# Reshaping a nanobody against a winged helix-turn-helix regulator

The surface covered by this nanobody, on a bacterial winged helix-turn-helix transcriptional regulator, was mostly helical, with a few loop residues and a mix of aromatic, aliphatic and polar side chains. All structures and binding effects described here were predicted by a model, and none is an experimental finding.

Target sequence: MLELTRPDGKTVTFNCPVEASLSVVAGKWKLVILWYLRSSILRFSELRRAMPDVTQQMLTAQLRELEADGVVKRRVYPQVPPKVEYSITEFGRTLDPLVDEMYRWGGVYIAHMRGHAEKRSRRQKR

Starting nanobody: QVQLVESGGGLVQAEGSLRLSCLVSGDILDFFPLGWYRQAPGKQREFVARIFSSDFTIYADSVRGRFTISKDNSKKTLYLQMGSLQPEDTAVYYCRLDGYRDYWGQGTQVTVSS

Backbone model:
């Protein structure tokens, strides 16, 4: 059993490293956010426009959790109106190979599911 | 496997227009940002434009208002419509699957004469 103190001061325990990985990246939106932030520093509104299906409340929550895990940073520039940007931290960059593999395997899954839809369509015609 | 093939470059006079195309092979076109980059002789490769799967677009300041990025998912093609071209736009133009490894096309040369 592993015990860790998160950047926000909370203590968490894990039975194995896979559980720790899931604690950071689980859910529908976190890896998609990391995907978009790899090549761009984005404002909140730009993330919403890149992901129009996510609600404002969900995006806020996902970004706060990624920030709390030290993977994403939020930067406020002192200007009028204030400019708020999100980016991946140096530590967050260590997730890049995982994000790459999730993308690659997602493609495998999509191809597999298109094959199932094609088989069902042929049976319905016959 | 994803392949990117740029085309549509050429020689054009200042203030002219060109349309670049990038054919994207593979079944994953709809799920990723696509981008255009360029590299002038002796300079670093620089960002030009990006389009997200939602059709949201971002442009470099140097091309905003003159260039338009778009895509046609049925043709699996990314476009860059370039207007009001200037000699400073002379470069090899590359399309890229943004954020996914360092995967680049071969590029297409654009030359703008004064």
């Amino acid at each position: 059993m592993l015990e860790l103190t998160r950047p926000d001061g909370k203590t968490v325990t894990f039975n194995c490293p896979v559980e720790a990985s899931l604690s950071v990246v689980a859910g529908k939106w976190k890896l998609v956010i990391l995907w978009y932030l790899r090549s761009s520093i984005l404002r909140f509104s730009e993330l919403r426009r890149a992901m129009p299906d996510v609600t404002q409340q969900m995006l806020t929550a996902q970004l706060r959790e990624l920030e709390a895990d030290g993977v994403v940073k939020r930067r406020v520039y002192p200007q009028v109106p204030p400019k708020v940007e999100y980016s991946i931290t140096e530590f967050g960059r260590t997730l890049d190979p995982l994000v790459d593999e999730m993308y690659r395997w997602g493609g495998v899954y999509i191809a597999h599911m298109r094959g199932h839809a094609e088989k069902r369509s042929r049976r319905q015609k016959r | 496997q994803v392949q990117l093939v740029e085309s549509g470059g050429g020689l054009v006079q200042a203030e002219g227009s060109l349309r670049l195309s990038c054919l994207v092979s593979g079944d994953i076109l709809d799920f990723f940002p696509l981008g255009w980059y360029r590299q002038a002789p002796g300079k670093q490769r620089e960002f030009v434009a990006r389009i997200f799967s939602s059709d949201f677009t971002i442009y470099a300041d140097s091309v905003r208002g003159r260039f338009t990025i778009s895509k046609d998912n049925s043709k699996k093609t990314l476009y860059l419509q370039m207007g009001s071209l200037q000699p400073e736009d002379t470069a090899v133009y590359y399309c890229r699957l943004d954020g996914y490894r360092d995967y680049w096309g071969q590029g297409t040369q654009v030359t703008v004469s004064s």

Numbering runs sequentially along each chain, without an antibody scheme. Each mutant carried swaps in the binder and was compared with the reference, the best design up to that point.

## 1. S54L+Y100S

Binder Ser54, in CDR2, hydrogen-bonded to the backbone of target Arg49 and Ala50 and touched Pro52. Binder Tyr100, in CDR3, lay against target Tyr103. After S54L+Y100S, predicted affinity was far lower. No reliable pose emerged, perhaps because a hydroxyl and an aromatic contact were removed together.

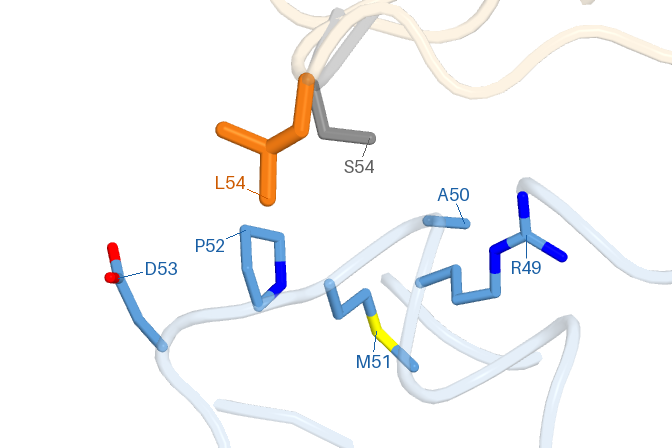
S54L on the reference pose, with the old side chain gray, the new one orange, and target residues, including Arg49, Ala50 and Pro52, blue. These views use one predicted model apiece and draw its polar contacts as dashes; the text counts only contacts that most of the models share.

## 2. F31V+R50N

Binder Phe31, in CDR1, rested on target Ile110, while binder Arg50, in CDR2, hydrogen-bonded to target Ser40 and the Ser39 backbone. Modelled binding strength for F31V+R50N fell far below the reference. Its placement was uncertain, and both shorter side chains may have fallen short of their partners.

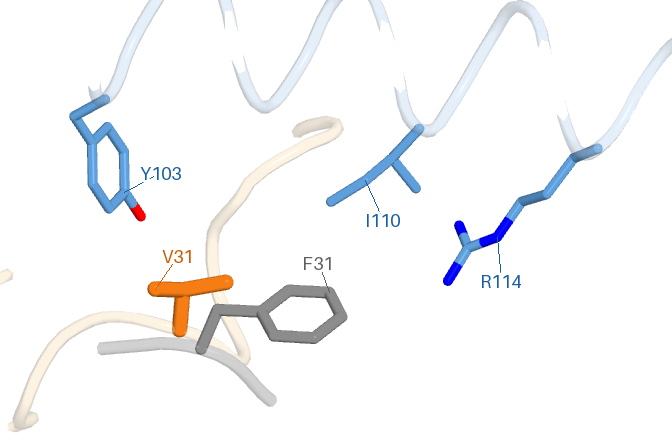
F31V on the reference pose, with target Tyr103, Ile110 and Arg114.

## 3. D27A+F52G

Binder Asp27, in CDR1, grazed target Arg114, and binder Phe52, in CDR2, packed against target Tyr36 and Ala50. In the model, D27A+F52G made the binder much less sticky, with no dependable pose. Losing the whole ring plausibly left a hollow, although the swaps were not separated.

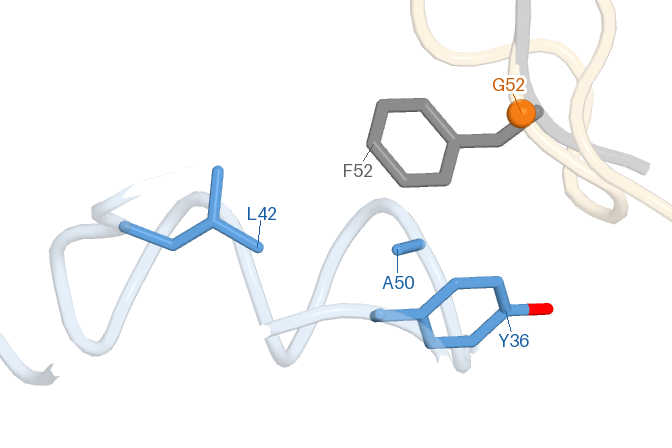
F52G on the reference pose, with target Tyr36, Leu42 and Ala50.

## 4. F32Y+R50S+F56H

Binder Phe32 touched target Trp35 and Tyr103, binder Arg50 bonded to target Ser39 and Ser40, and binder Phe56, in CDR2, covered target Glu46, Arg49 and Ala50. After F32Y+R50S+F56H, computed affinity dropped sharply. The mutant could not be placed confidently. Serine's short reach or the more polar rings could have been responsible.

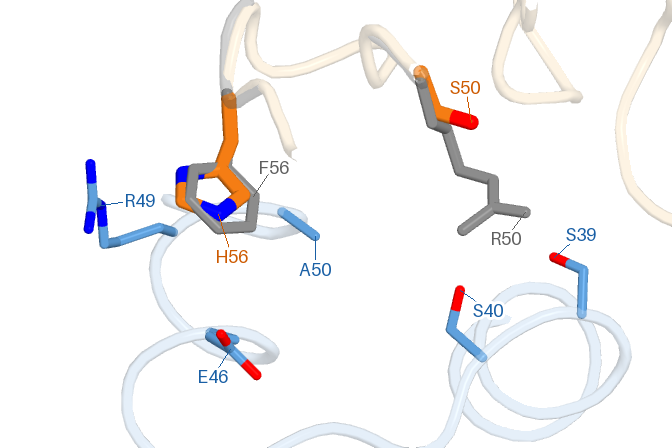
F56H and R50S on the reference pose, with target Ser39, Ser40, Glu46, Arg49 and Ala50.

## 5. I28L+S54T+D98P

Binder Ile28, in CDR1, leaned on target Tyr103, and binder Ser54 bonded to the target backbone at Arg49 and Ala50. Binder Asp98, in CDR3, brushed target Trp35 and Ser39. Predicted binding for I28L+S54T+D98P was weaker than for the reference, and the pose was uncertain. Threonine kept a hydroxyl, but its methyl may have crowded the site, or proline may have bent CDR3.

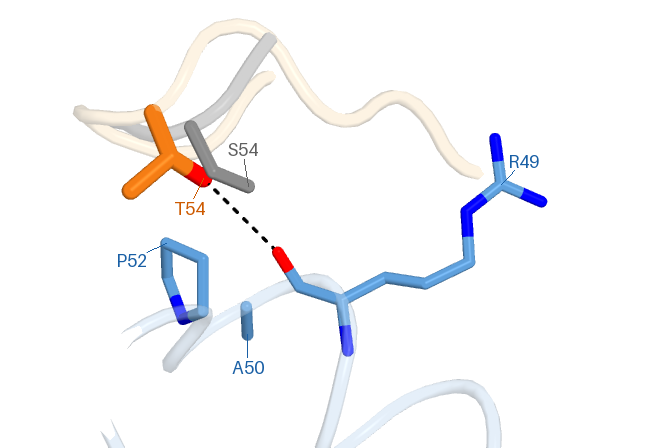
S54T with target Arg49, Ala50 and Pro52.

## 6. R50N+F56D

Binder Arg50 reached target Ser39 and Ser40, while binder Phe56 lay over target Glu46, Arg49 and Ala50. R50N+F56D rendered the binder far less sticky in the prediction, and no trustworthy pose was found. Besides the shortened arginine, a likely cost was trading a broad ring for a negative charge near target Glu46.

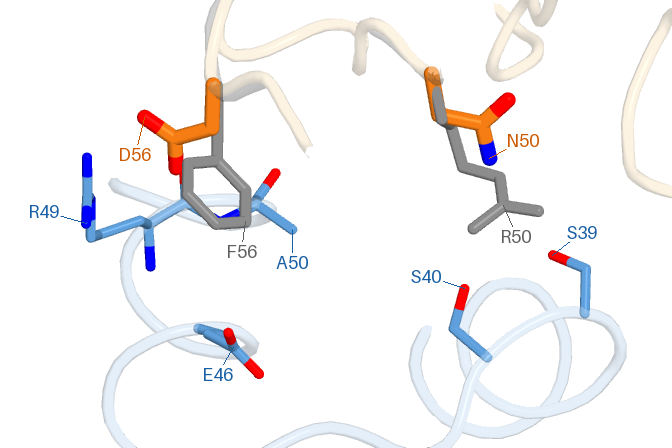
F56D and R50N on the reference pose, with target Ser39, Ser40, Glu46, Arg49 and Ala50.

## 7. I28L+G99S

Binder Ile28 contacted target Tyr103, and the backbone of binder Gly99, in CDR3, hydrogen-bonded to target Arg38. After I28L+G99S, expected affinity was far lower. With no reliable pose, there were no contacts to explain why such modest changes cost so much.

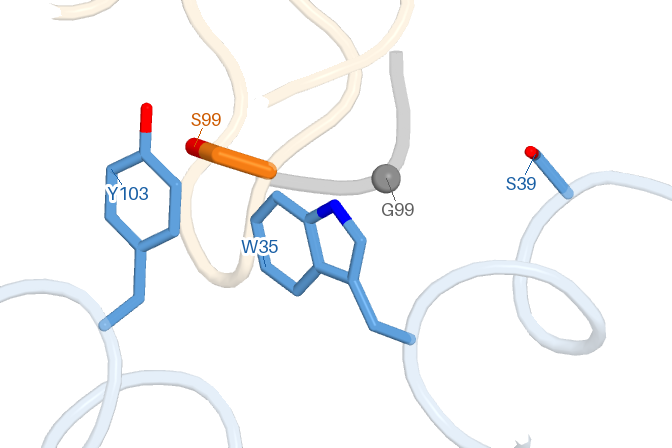
G99S on the reference pose, with target Trp35, Ser39 and Tyr103.

## 8. I28L+P33I+G99S

Binder Ile28 touched target Tyr103, binder Pro33 in CDR1 sat against target Tyr36, and binder Gly99 bonded to target Arg38. Predicted binding strength for I28L+P33I+G99S was higher, and this mutant became the reference.

Binder Leu28 now met target Gly107 and Ile110, binder Ile33 spanned target Trp35 and Tyr36, and binder Ser99 rested on target Tyr103, which binder Phe32 largely left. Binder Phe52, Asp98 and Tyr100 gained contacts with target Leu42, Ser39 and Asp100, respectively. Only P33I distinguished this mutant from the previous one, so it made the difference in this background, probably by fitting a branched hydrophobic group against the target's rings.

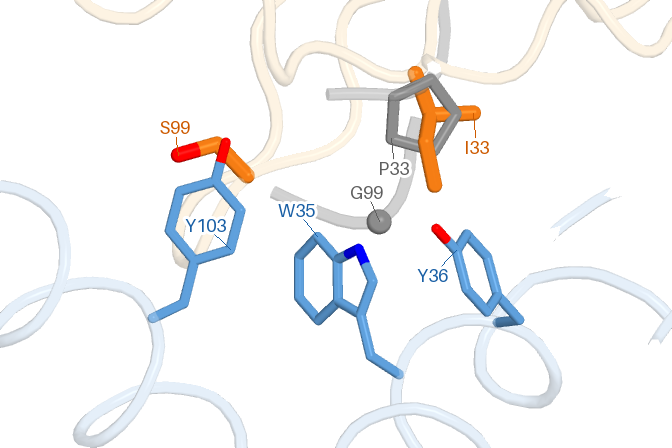
G99S and P33I, with the old binder laid onto the new pose, beside target Trp35, Tyr36 and Tyr103.

## 9. F32Y+I33Y+Y100F

Binder Phe32 now only skimmed target Tyr103, binder Ile33 packed against target Trp35 and Tyr36, and binder Tyr100 covered target Asp100, Tyr103 and Arg104. In the model, F32Y+I33Y+Y100F left the binder much less sticky and without a settled pose. Tyrosine may have been too bulky at binder position 33, or the hydroxyl at 100 may have mattered.

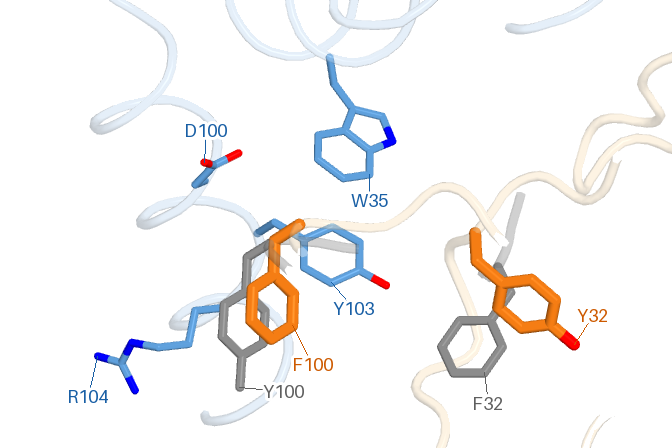
Y100F and F32Y with target Trp35, Asp100, Tyr103 and Arg104.

## 10. T57A+I58L

In CDR2, binder Thr57 had no lasting target contact, and binder Ile58 grazed target Ser40, Leu42 and Glu46. After T57A+I58L, predicted affinity was higher, and both swaps entered the reference. Binder Leu58 settled against target Leu42, while Ala57 stayed out of contact. Binder Ile33 lost target Trp35, and binder Phe52 lost target Leu42. The leucine pairing may have helped, but it was not tested alone.

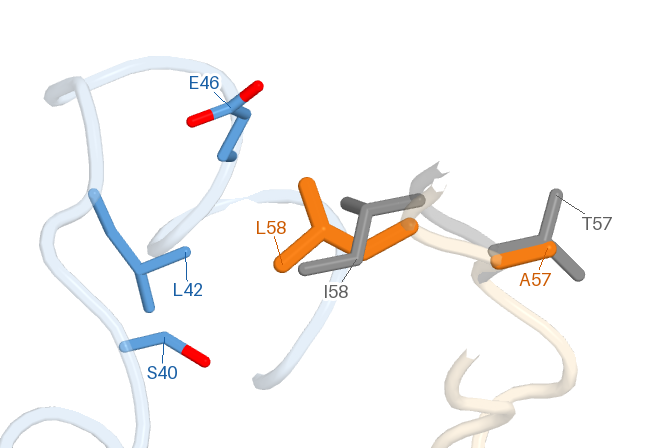
I58L and T57A with target Ser40, Leu42 and Glu46.

## 11. I33M+F52I+Y100W

Binder Ile33 and Phe52 both touched target Tyr36, with the latter also on target Ala50. Binder Tyr100 covered target Asp100, Tyr103 and Arg104. Computed binding for I33M+F52I+Y100W was far weaker than for the reference. The new residues kept those partners, and binder Met33 added target Trp35. However, binder Ser54 lost target Pro52 and its bond to the Arg49 backbone, suggesting that the changed shapes shifted CDR2.

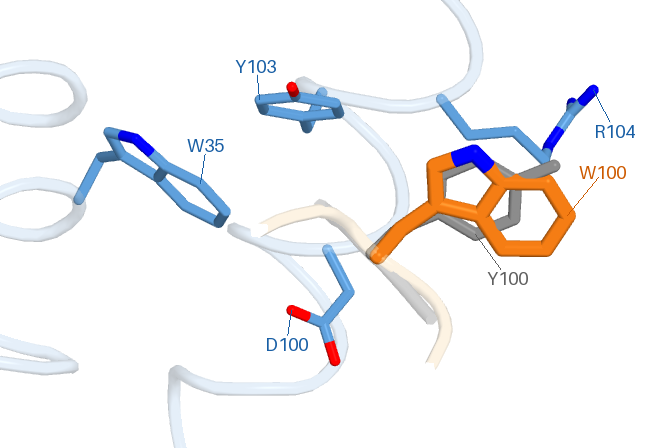
Y100W with target Trp35, Asp100, Tyr103 and Arg104.

## 12. F32A+S53P

Binder Phe32 made only glancing contact with target Tyr103, as did binder Ser53, in CDR2, with target Tyr36. F32A+S53P made the binder stickier in the prediction and became the reference. Both new residues remained marginal, but binder Ile33, Arg50 and Ser54 gained packing against target Trp35, Ser39 and Ala50, respectively. The benefit was probably indirect, from shedding an underused ring, stiffening CDR2, or both.

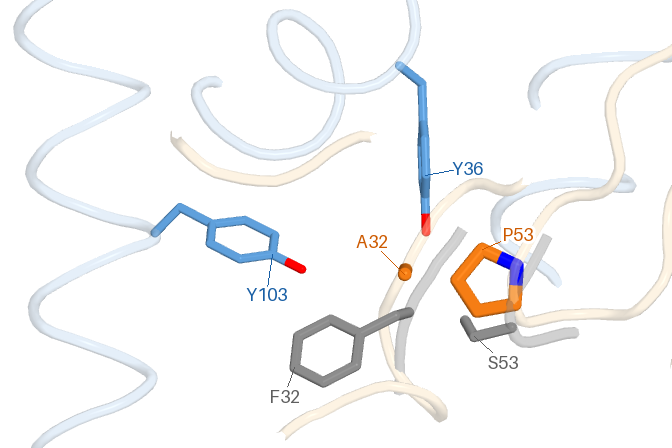
S53P and F32A with target Tyr36 and Tyr103.

## 13. L29F+D30E

Neither binder Leu29 nor Asp30, in CDR1, touched the target consistently. After L29F+D30E, predicted affinity was about the same, so the reference stayed. Binder Glu30 formed a salt bridge with target Arg114, and the backbone of binder Phe31 and Ala32 bonded to target Tyr103. Binder Phe29 made no steady contact, and binder Arg50 lost its packing against target Ser39. The new polar bonds may have done little more than replace bonds to water.

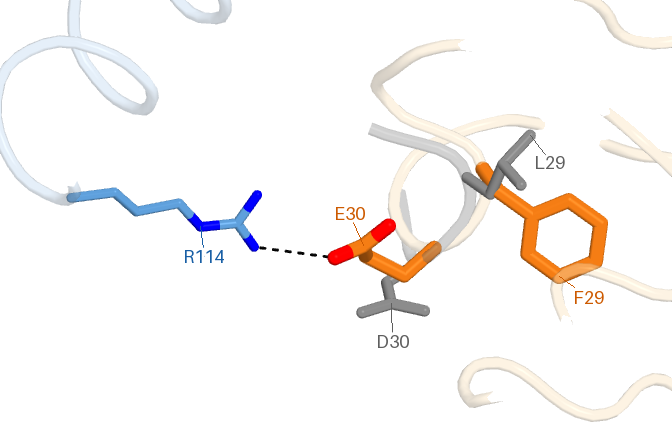
D30E and L29F with target Arg114.

## 14. P53E+F56Y

Binder Pro53 brushed target Tyr36, and binder Phe56 covered target Glu46, Arg49 and Ala50. Modelled binding strength for P53E+F56Y was far below the reference. Binder Glu53 packed against and hydrogen-bonded to target Tyr36, while binder Tyr56 lost target Ala50. A looser loop or a displaced ring may have outweighed the added bond.

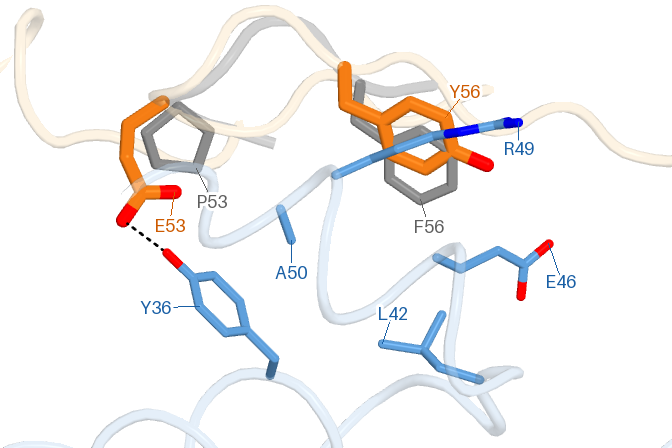
F56Y and P53E with target Tyr36, Glu46, Arg49 and Ala50.

## 15. F52H+F56I+Y100I

Binder Phe52 lay on target Tyr36 and Ala50, binder Phe56 on target Glu46, Arg49 and Ala50, and binder Tyr100 on target Asp100, Tyr103 and Arg104. In the model, F52H+F56I+Y100I made the binder far less sticky, with no credible pose. The smaller replacements probably could not match the flat surfaces of the original rings.

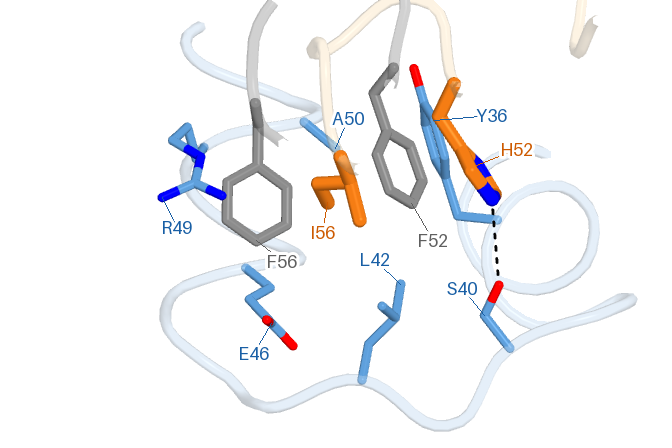
F56I and F52H with target Tyr36, Glu46, Arg49 and Ala50.

## 16. S54A+F56A

Binder Ser54 bonded to the backbone of target Arg49 and touched Ala50 and Pro52, while binder Phe56 covered target Glu46, Arg49 and Ala50. After S54A+F56A, expected affinity was much lower. Binder Ala54 kept only target Pro52, and binder Ala56 only target Arg49. New contacts from binder Leu28 to target Tyr103 and binder Leu58 to target Glu46 apparently could not replace the hydroxyl and ring.

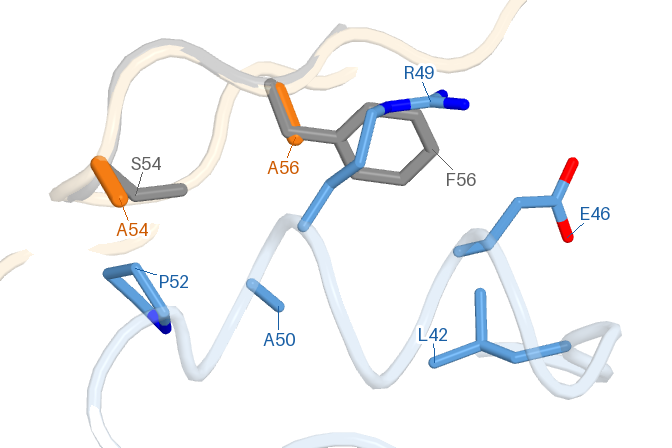
S54A and F56A with target Glu46, Arg49, Ala50 and Pro52.

## 17. R50S+S54R+S99N

Binder Arg50 bonded to target Ser39 and Ser40, binder Ser54 bonded to the target Arg49 backbone, and binder Ser99 touched target Tyr103. Predicted binding for R50S+S54R+S99N was weaker than for the reference.

Binder Arg54 and Asp98 formed salt bridges with target Asp53 and Arg38, respectively, and binder Asn99 added backbone bonds to target Trp35 and Arg38. Yet binder Ser50 lost steady contact, position 54 lost its bond to the target backbone, and binder Leu28 left target Ile110. The original contacts seemed to be worth more than the new ones.

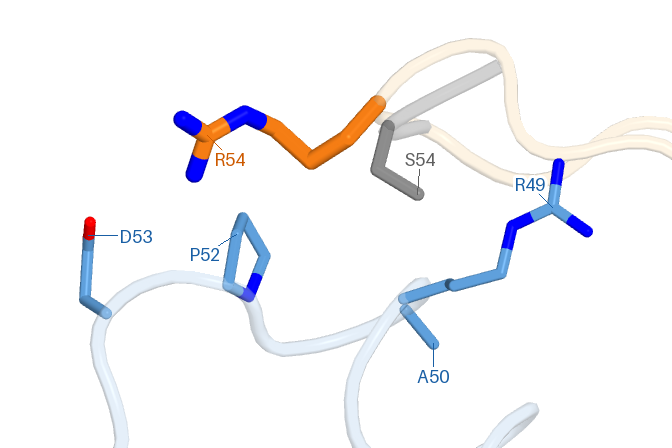
S54R with target Arg49, Ala50, Pro52 and Asp53.

## 18. S54L+D98A

Binder Ser54 engaged target Arg49, Ala50 and Pro52, and binder Asp98 rested against target Trp35. S54L+D98A rendered the binder less sticky in the prediction. Binder Leu54 retained only target Pro52, and binder Ala98 merely grazed target Trp35 and Ser39. Despite gains elsewhere, binder Phe52 lost target Ala50 and binder Leu28 lost target Ile110. Losing the serine's hydrogen bond probably contributed.

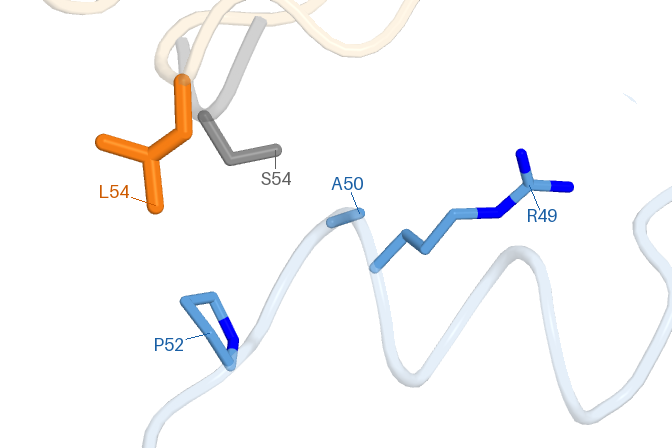
S54L with target Arg49, Ala50 and Pro52.

## What the target wanted from a binder

The best design was mutant 12, which carried I28L+F32A+P33I+S53P+T57A+I58L+G99S. It had a confidently modelled interface and was predicted to bind far better than the starting nanobody.

Final nanobody: QVQLVESGGGLVQAEGSLRLSCLVSGDLLDFAILGWYRQAPGKQREFVARIFPSDFALYADSVRGRFTISKDNSKKTLYLQMGSLQPEDTAVYYCRLDSYRDYWGQGTQVTVSS

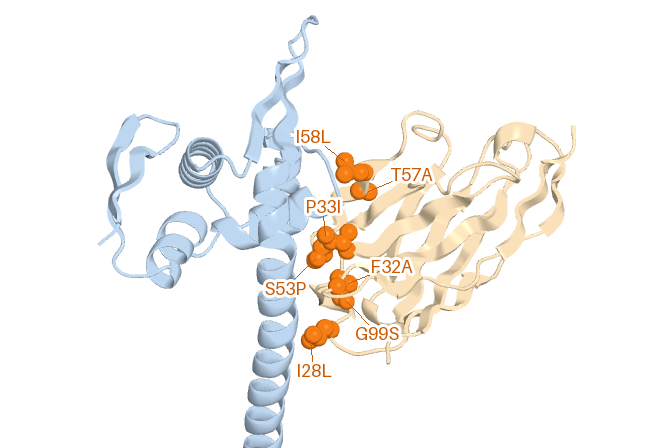
The final complex, with the target pale blue, the binder pale orange, and side chains that differ from the start as orange spheres.

The predictions favored hydrophobic side chains of particular shapes: binder Ile33 against target Trp35 and Tyr36, binder Leu28 and Phe31 against target Ile110, and binder Leu58 against target Leu42. They favored keeping binder Phe52 and Phe56 around target Ala50, and binder Tyr100 across target Asp100, Tyr103 and Arg104, with binder Asp98 and Ser99 nearby on target Trp35 and Tyr103.

The preferred polar contacts came from the long binder Arg50, reaching target Ser39 and Ser40, and the small binder Ser54, bonding to the target Arg49 backbone. At the margins, the model favored binder Ala32 together with Pro53.

The predictions argued against replacing binder residues 50, 52, 54, 56 or 100, even conservatively, and against adding salt bridges at the expense of existing contacts. Because swaps always came in groups, these preferences were firmer for the combinations than for any single position.